Reading a nanobody interface, one candidate at a time

The surface this nanobody covers is a largely hydrophobic patch of strands, bordered by loops that carry several acidic side chains. It belongs to the target, a peptidase S24/S26A/S26B/S26C domain-containing protein from Deinococcus. All structures and binding outcomes here are computer predictions, not measurements.

Target sequence: MGADATPIYLLRDVAKAERQPDAYAFVAPNPRVQAPPQSLAVFADSNEMTSDQQRSIHEDDIVFLDLADTAADRPNNIYAVEHQGRVHLRRLTPLPSGLAFTADNPTFALNFIPADQARVLGRAYRIVSDQSPTPSTRLSN

Starting nanobody: QVQLQESGGGLVQAGGSLRLSCAASGSTFGIIIMGWYRQAPGKQREFVAISMFDDTLDAGSVKGRFTISRDNAKNTVYLQMNSLEPEDTAVYYCNVVRKRSFYWGQGTQVTVSA

Predicted complex (target, then binder):
């Protein structure tokens, strides 16, 4: 069909074997930024990644995921991960105890997930938010 | 809650034009995506055009013939349909995404006769 639309899902549904999109989004109207072949988008469902930093993710932001990128080998990148039946958006952070998926929001600082206890679903590569004075697509790097 | 009011459908001869409108009312703060989808008899619903903030994306099947536009002050999305073909016959649905909620219009029939 030639369309570059990316399906949107609720975050909790990303790990499910069967899912149907209720809507579509897109990364950009032109090919300047190519979506990875296995892209989908999710809504952030908490403020766990909300911070005063430039790449803050607010509740209800749209986060684009590359589902082929599951190696979790890029520190400081944000990943969708499944842990104990729940899906989270977390930053891969080197800690003294080893790599962990951490929350950016200080309120959740103690809720890190050791990297070997999570199933990596994909890497976040784009964030779209209406929480800035000039809404725009933001990169998660 | 968001309520959607669609209008502008109808019967038109091939080569003609129609303009669809969809006005959103109610709790409209935080609407990021507005769009148009269609479903022909016996087929699955397909996206036609979507607007995300000031940017737009059209499906390849309608590229160049249909133009989506948006009036954010009125929370209204439009679909200008030109050079209509019988294959464009379908029920057209407005869709609005607010936060993590999806809202659908009731649909408006577009019928293109030869």

Residues are numbered sequentially along each chain, not by an antibody scheme. Target residues are labelled as such, and all others are the binder's. Each candidate is built on and compared with the baseline, the best design so far.

Q: True or false: leucine in place of both Ile33 and Met52, arginine in place of Phe53 and asparagine in place of Leu57 strengthen predicted binding.

A: False; predicted binding gets far weaker. In the baseline, Ile33 in CDR1 touches target Ala25 and Ile62, while the other three, in CDR2, cover a patch including target Phe26 and Val128. Polar replacements may suit it poorly, but the candidate has no reliable modelled placement to confirm this.

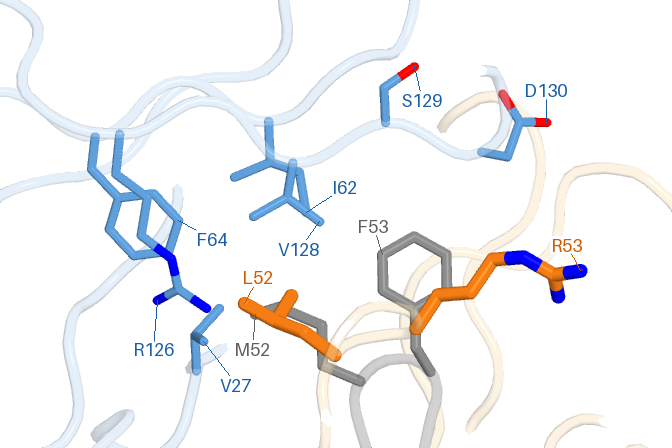
Leucine in place of Met52 and arginine in place of Phe53 near target Phe64 and Val128, with old side chains gray, new ones orange and target residues blue. Each close-up shows one of several predicted models, with close polar atoms joined by dashes; the discussion ignores those that don't recur across predictions.

Q: Say whether threonine in place of Ile33 with tyrosine in place of Asp58 raises predicted binding.

A: It doesn't; it lowers it sharply, and no convincing complex forms in the model. Asp58 in CDR2 has no lasting target contact, so a polar group at Ile33's hydrophobic site is a plausible cause, though neither swap is tested alone.

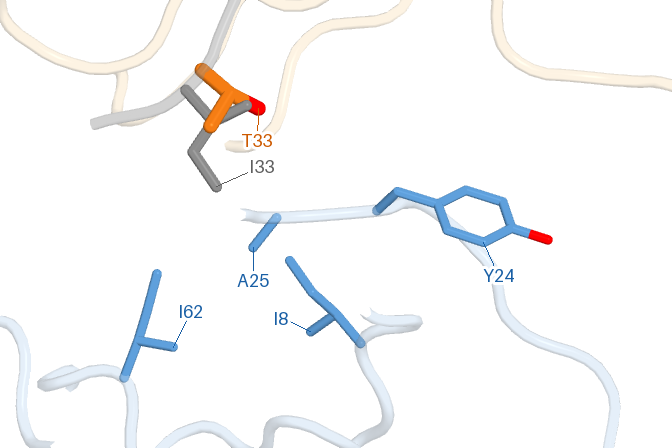
Threonine in place of Ile33, with target Ala25 and Ile62.

Q: Is valine in place of Ile50, with threonine in place of Ser101, worth making?

A: Probably, yes. A gain in binding is predicted, and both swaps enter the baseline. The binder shifts: Ile50 in CDR2 lies against target residues 24 to 26, whereas the smaller valine meets target Phe26, Val27 and Ala28. Framework Tyr37 moves its hydrogen bond from the backbone of target Tyr24 to that of target Phe26. Position 101 in CDR3 makes no steady contact either way, so valine seems the likelier contributor.

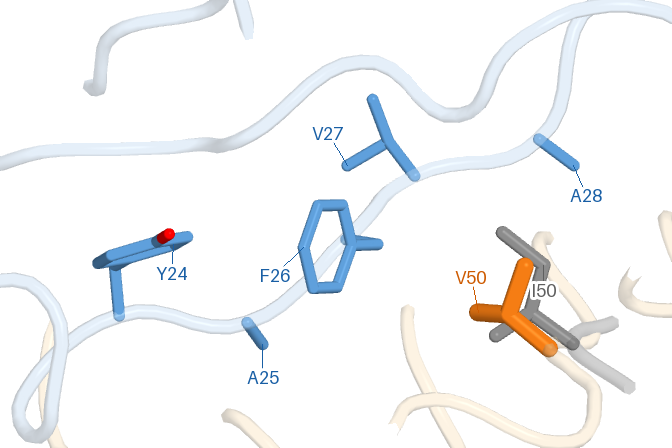
Valine in place of Ile50, with target Tyr24 through Ala28.

Q: Is a candidate with leucine in place of Ile32 and Val50, and phenylalanine in place of Ile33 and Leu57, expected to keep, gain or lose binding?

A: It is expected to lose a great deal. Both isoleucines normally touch target Ile62, and Val50 sits against the strand around target Val27. Added bulk may crowd this fit, although the new contacts cannot be modelled reliably.

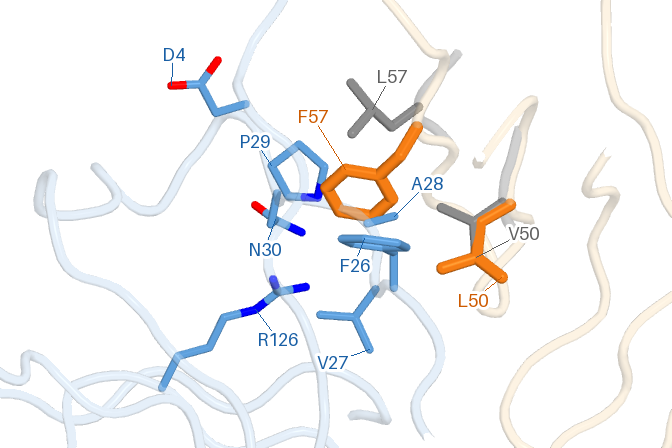
Phenylalanine in place of Leu57 and leucine in place of Val50, with target Phe26 through Asn30.

Q: Is complex formation favoured or disfavoured by asparagine in place of Phe53?

A: Disfavoured, the prediction says. The ring rests on target Val128 and Pro135, whereas asparagine hydrogen bonds to the backbone of target Ser129 and touches target Gln131. In this baseline, the polar contact apparently does not repay the lost hydrophobic packing.

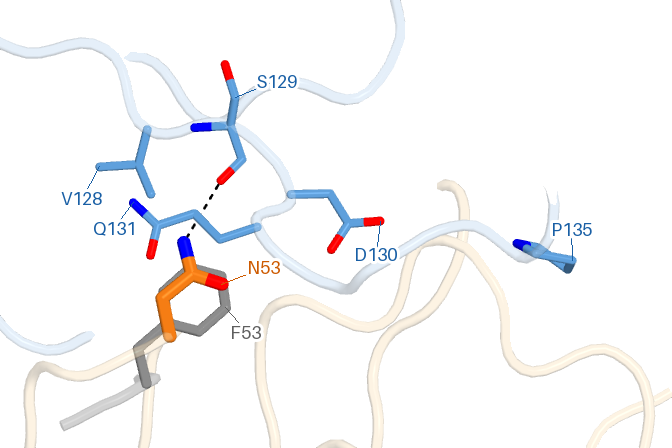
Asparagine in place of Phe53, with target Val128, Ser129, Gln131 and Pro135.

Q: Is the target predicted to be bound less tightly with proline in place of Met52 and valine in place of Leu57?

A: Yes, far less tightly in the model, which finds no dependable arrangement. Met52 reaches target Val27, Ala28, Phe64 and Val128, and Leu57 touches target Ala5 and Pro29. Shorter side chains may leave gaps, and proline could also distort CDR2.

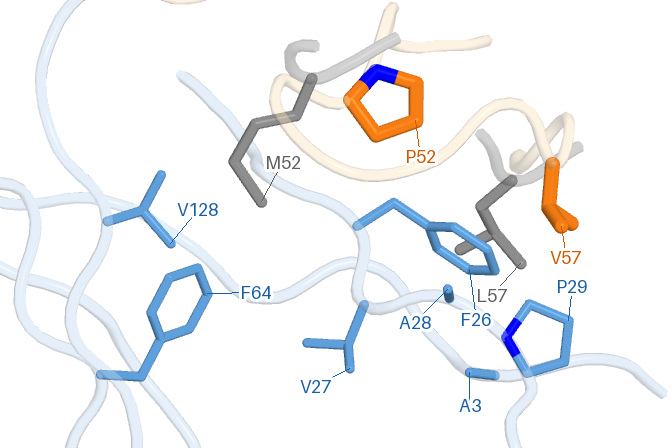
Proline in place of Met52 and valine in place of Leu57, with target Val27, Pro29 and Phe64.

Q: True or false: leucine in place of Phe102 strengthens predicted binding.

A: True, predicted binding improves, and leucine joins the baseline. Phe102 in CDR3 contacts target Tyr24, Ala25 and Phe43. Leucine keeps only the tyrosine, but the backbones of Leu102 and Arg100 now both hydrogen bond to it. The smaller side chain may let the loop settle closer.

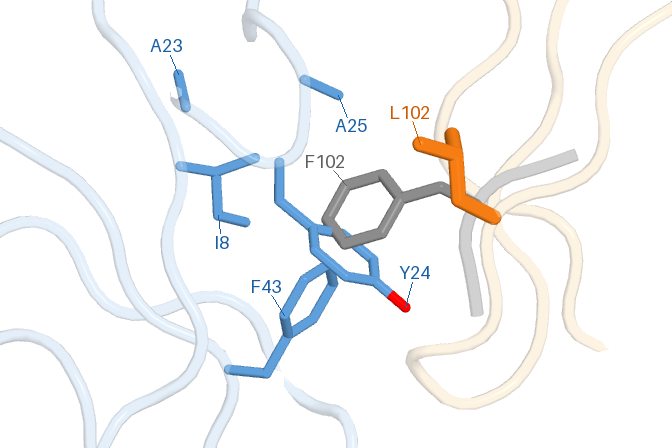
Leucine in place of Phe102, with target Tyr24, Ala25 and Phe43.

Q: Say whether lysine in place of Asp54 with alanine in place of Leu57 raises predicted binding.

A: It doesn't; predicted binding is about flat, so the baseline stands. Position 54 in CDR2 has no stable contact before or after. Alanine gives up leucine's packing against target Ala5, Ala28 and Pro29 and merely grazes the surface, suggesting that bulk at 57 is dispensable.

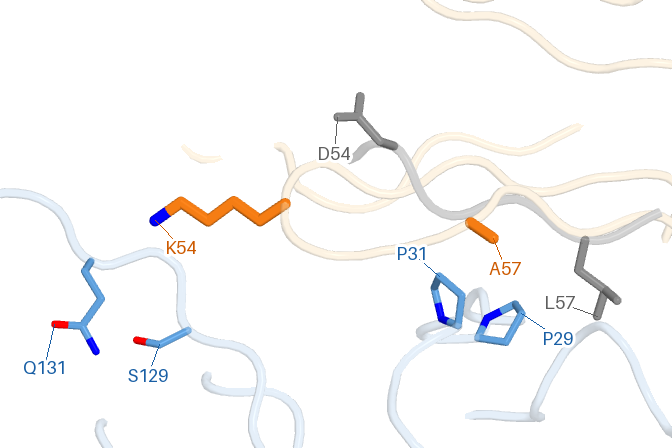
Alanine in place of Leu57 and lysine in place of Asp54, with target Pro29, Pro31, Ser129 and Gln131.

Q: Consider valine in place of Ile32, glutamate in place of Phe53, phenylalanine in place of Arg100 and isoleucine in place of Leu102. Worth it?

A: Probably not; binding is predicted to fall steeply, with no trustworthy placement. Arg100 in CDR3 forms salt bridges with target Glu59 and Asp60, which phenylalanine cannot do, and Glu53 would bring negative charge near target Asp130. Either could hurt, but the four swaps cannot be separated.

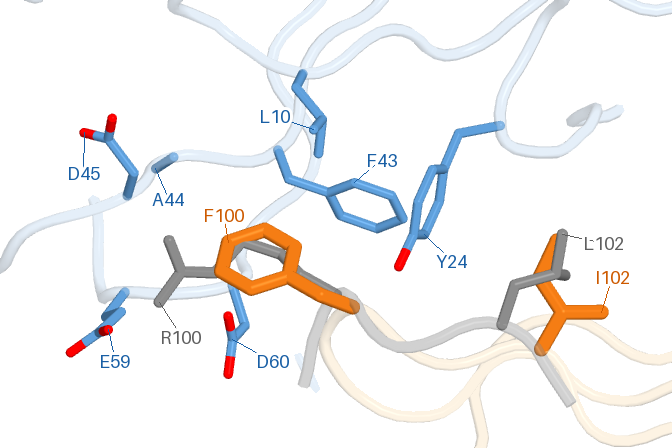
Phenylalanine in place of Arg100 and isoleucine in place of Leu102, with target Tyr24, Glu59 and Asp60.

Q: With leucine in place of Asp55 and arginine in place of Lys99, is the nanobody expected to keep, gain or lose binding?

A: It is predicted to lose binding. Asp55 in CDR2 hydrogen bonds to target Asn30 and forms a salt bridge with target Arg126, while leucine only brushes them. In CDR3, Arg99 has less contact with target Asp60 than lysine does. Ile32, Val50 and Met52 also lose contacts, so the missing polar anchor may loosen the wider interface.

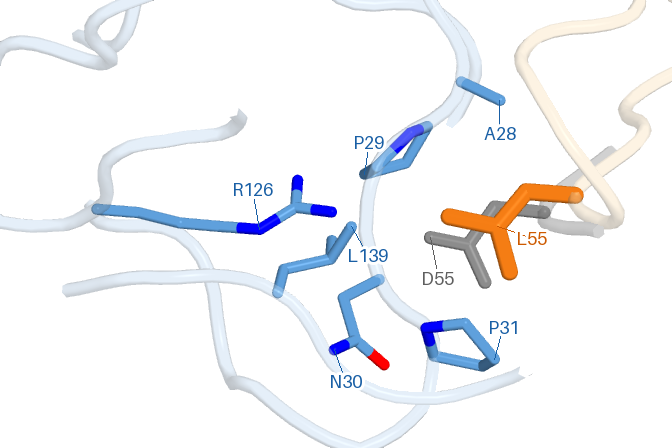
Leucine in place of Asp55, with target Asn30 and Arg126.

Q: Is complex formation favoured or disfavoured by tyrosine in place of Leu102?

A: Strongly disfavoured in the prediction, which leaves the binder's position uncertain. Since leucine also outperforms phenylalanine here, a large ring probably fits poorly beside target Tyr24, and the hydroxyl may worsen matters.

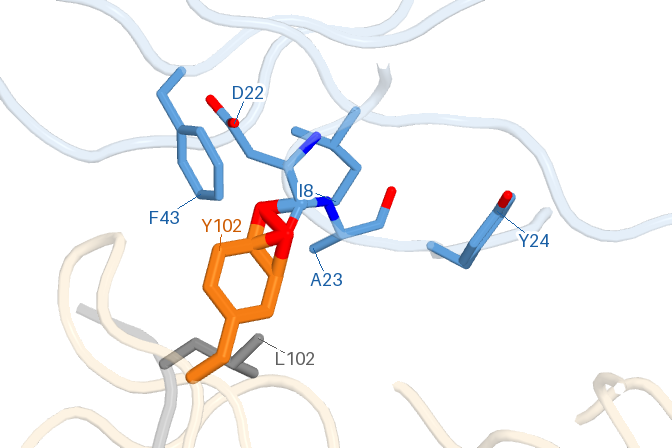
Tyrosine in place of Leu102, with target Tyr24 and Phe43.

Q: Is the target expected to be bound less tightly with leucine in place of Met52, tyrosine in place of Phe53, proline in place of Arg100 and aspartate in place of Thr101?

A: Yes, much weaker binding is predicted, without a credible complex to inspect. Proline can supply neither arginine's charge nor a backbone NH, and aspartate adds negative charge to a loop facing target acids. The CDR2 swaps may also disturb packing around target Val128.

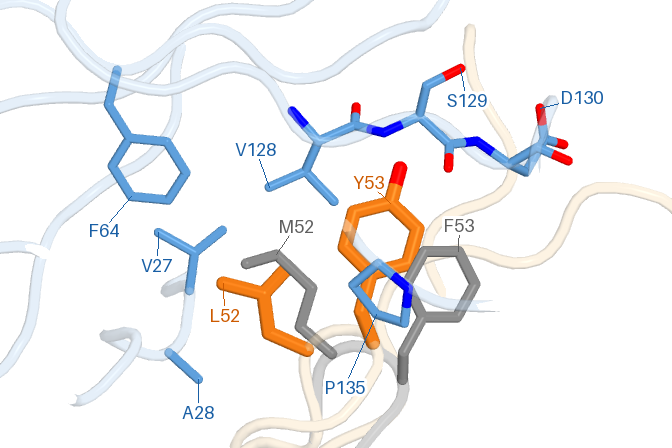
Tyrosine in place of Phe53 and leucine in place of Met52, with target Phe64, Val128 and Pro135.

Q: True or false: proline in place of Leu57 with tyrosine in place of Lys99 strengthens predicted binding.

A: False; predicted binding is far weaker, and the model cannot place the binder securely. Alanine at 57 seems tolerated, so lost bulk is an unlikely explanation. Proline's rigid backbone, or removal of the positive charge beside target Asp60, is more plausible.

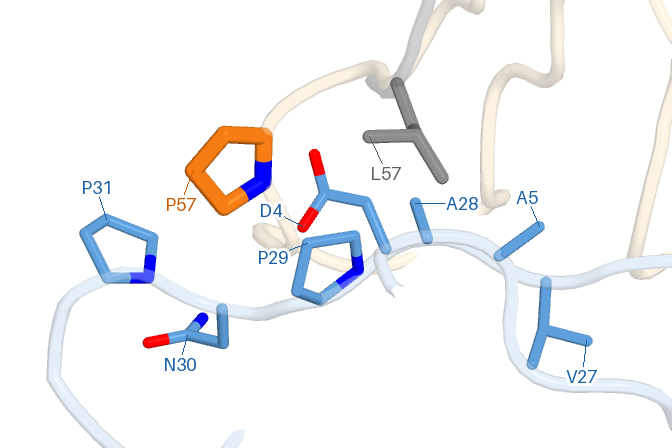
Proline in place of Leu57, with target Ala5, Ala28 and Pro29.

Q: Say whether phenylalanine in place of Met52, asparagine in place of Phe53, serine in place of Leu57 and isoleucine in place of Val97 raise predicted binding.

A: They do, and all four pass into the baseline. Phe52 keeps methionine's hydrophobic partners and adds target Ile62. Ser57 hydrogen bonds to the backbone of target Ala3 and Ala5, and Ile97 in CDR3 reaches target Tyr24 as well as target Phe43. Asn53, unfavourable alone, just skims target Val128. The other swaps may offset its cost, but none can be credited individually.

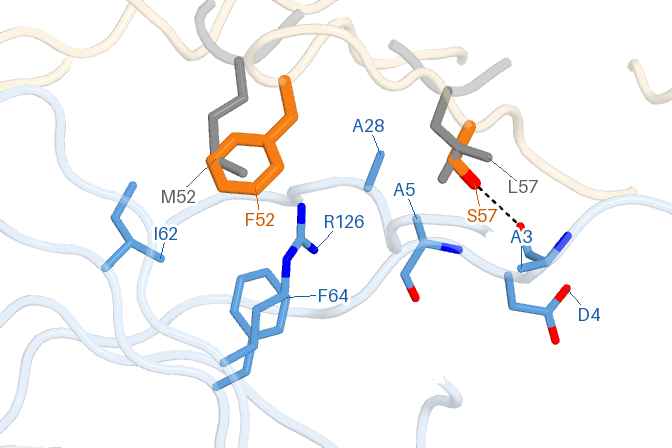
Phenylalanine in place of Met52 and serine in place of Leu57, with target Ala3, Ala5, Ile62 and Phe64.

Q: Are serine in place of Phe29, isoleucine in place of Val50, methionine in place of Phe52 and valine in place of Ile97 worth making?

A: Probably not; a large fall in binding is predicted, with no clear docking position. Phe29 in CDR1 has no steady target contact. The other swaps restore starting residues, which may sacrifice packing against target Ile62 and Tyr24 when Phe53 is no longer there to compensate.

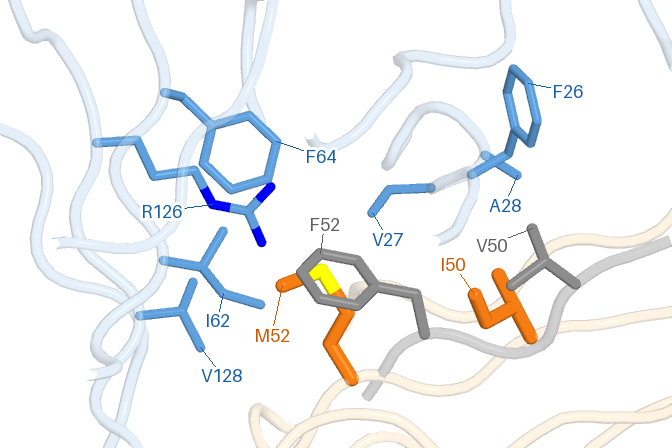
Methionine in place of Phe52 and isoleucine in place of Val50, with target Phe26, Val27 and Ile62.

Q: Is a candidate with tryptophan in place of Phe52 and histidine in place of Lys99 expected to keep, gain or lose binding?

A: A heavy loss of binding is predicted. Tryptophan may be too large for the site between target Val27 and Val128, and mostly neutral histidine is a poorer partner for target Asp60. With no reliable structure, the cause stays open.

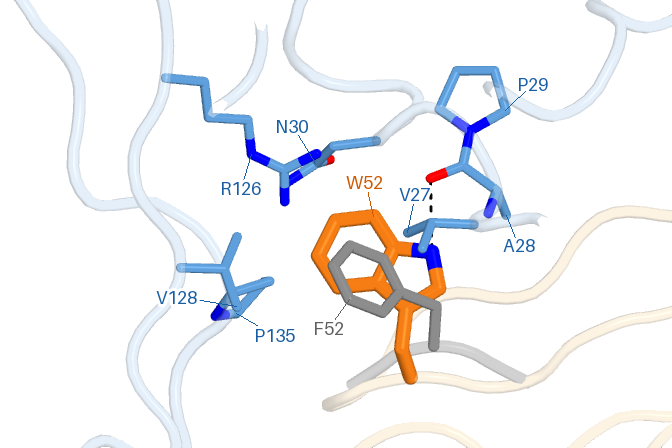
Tryptophan in place of Phe52, with target Val27, Ala28 and Val128.

The best design overall carries Val50, Phe52, Asn53, Ser57, Ile97, Thr101 and Leu102. It is predicted to bind far better than the start, and its interface is modelled with confidence.

Final sequence: QVQLQESGGGLVQAGGSLRLSCAASGSTFGIIIMGWYRQAPGKQREFVAVSFNDDTSDAGSVKGRFTISRDNAKNTVYLQMNSLEPEDTAVYYCNVIRKRTLYWGQGTQVTVSA

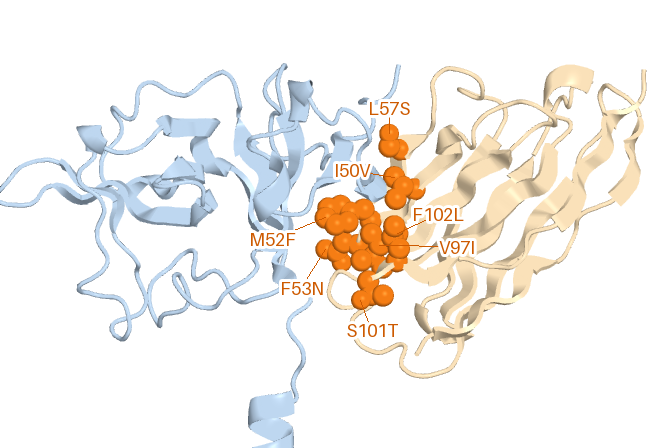
The whole final complex, with the target pale blue, the binder pale orange and side chains that differ from the start as orange spheres.

Against this target, the predictions favour a closely sized hydrophobic centre: Ile33 and Phe52 against target Val27 and Ile62, a compact Val50 over target Phe26 to Ala28, and aliphatic Ile97 and Leu102 beside target Tyr24. Around it they favour hydrogen bonds to the target backbone from Tyr37 and Ser57, along with matched charges: Asp55 with target Arg126, Lys99 with target Asp60, and Arg100 with target Glu59 and Asp60.

The predictions disfavour phenylalanine and especially tyrosine at 102, and asparagine at 53 without accompanying changes. Less certainly, because these swaps come only in groups, they argue against proline in the contacting loops, extra bulk at 33 or 50, tryptophan at 52, and loss of the charges at 55, 99 and 100.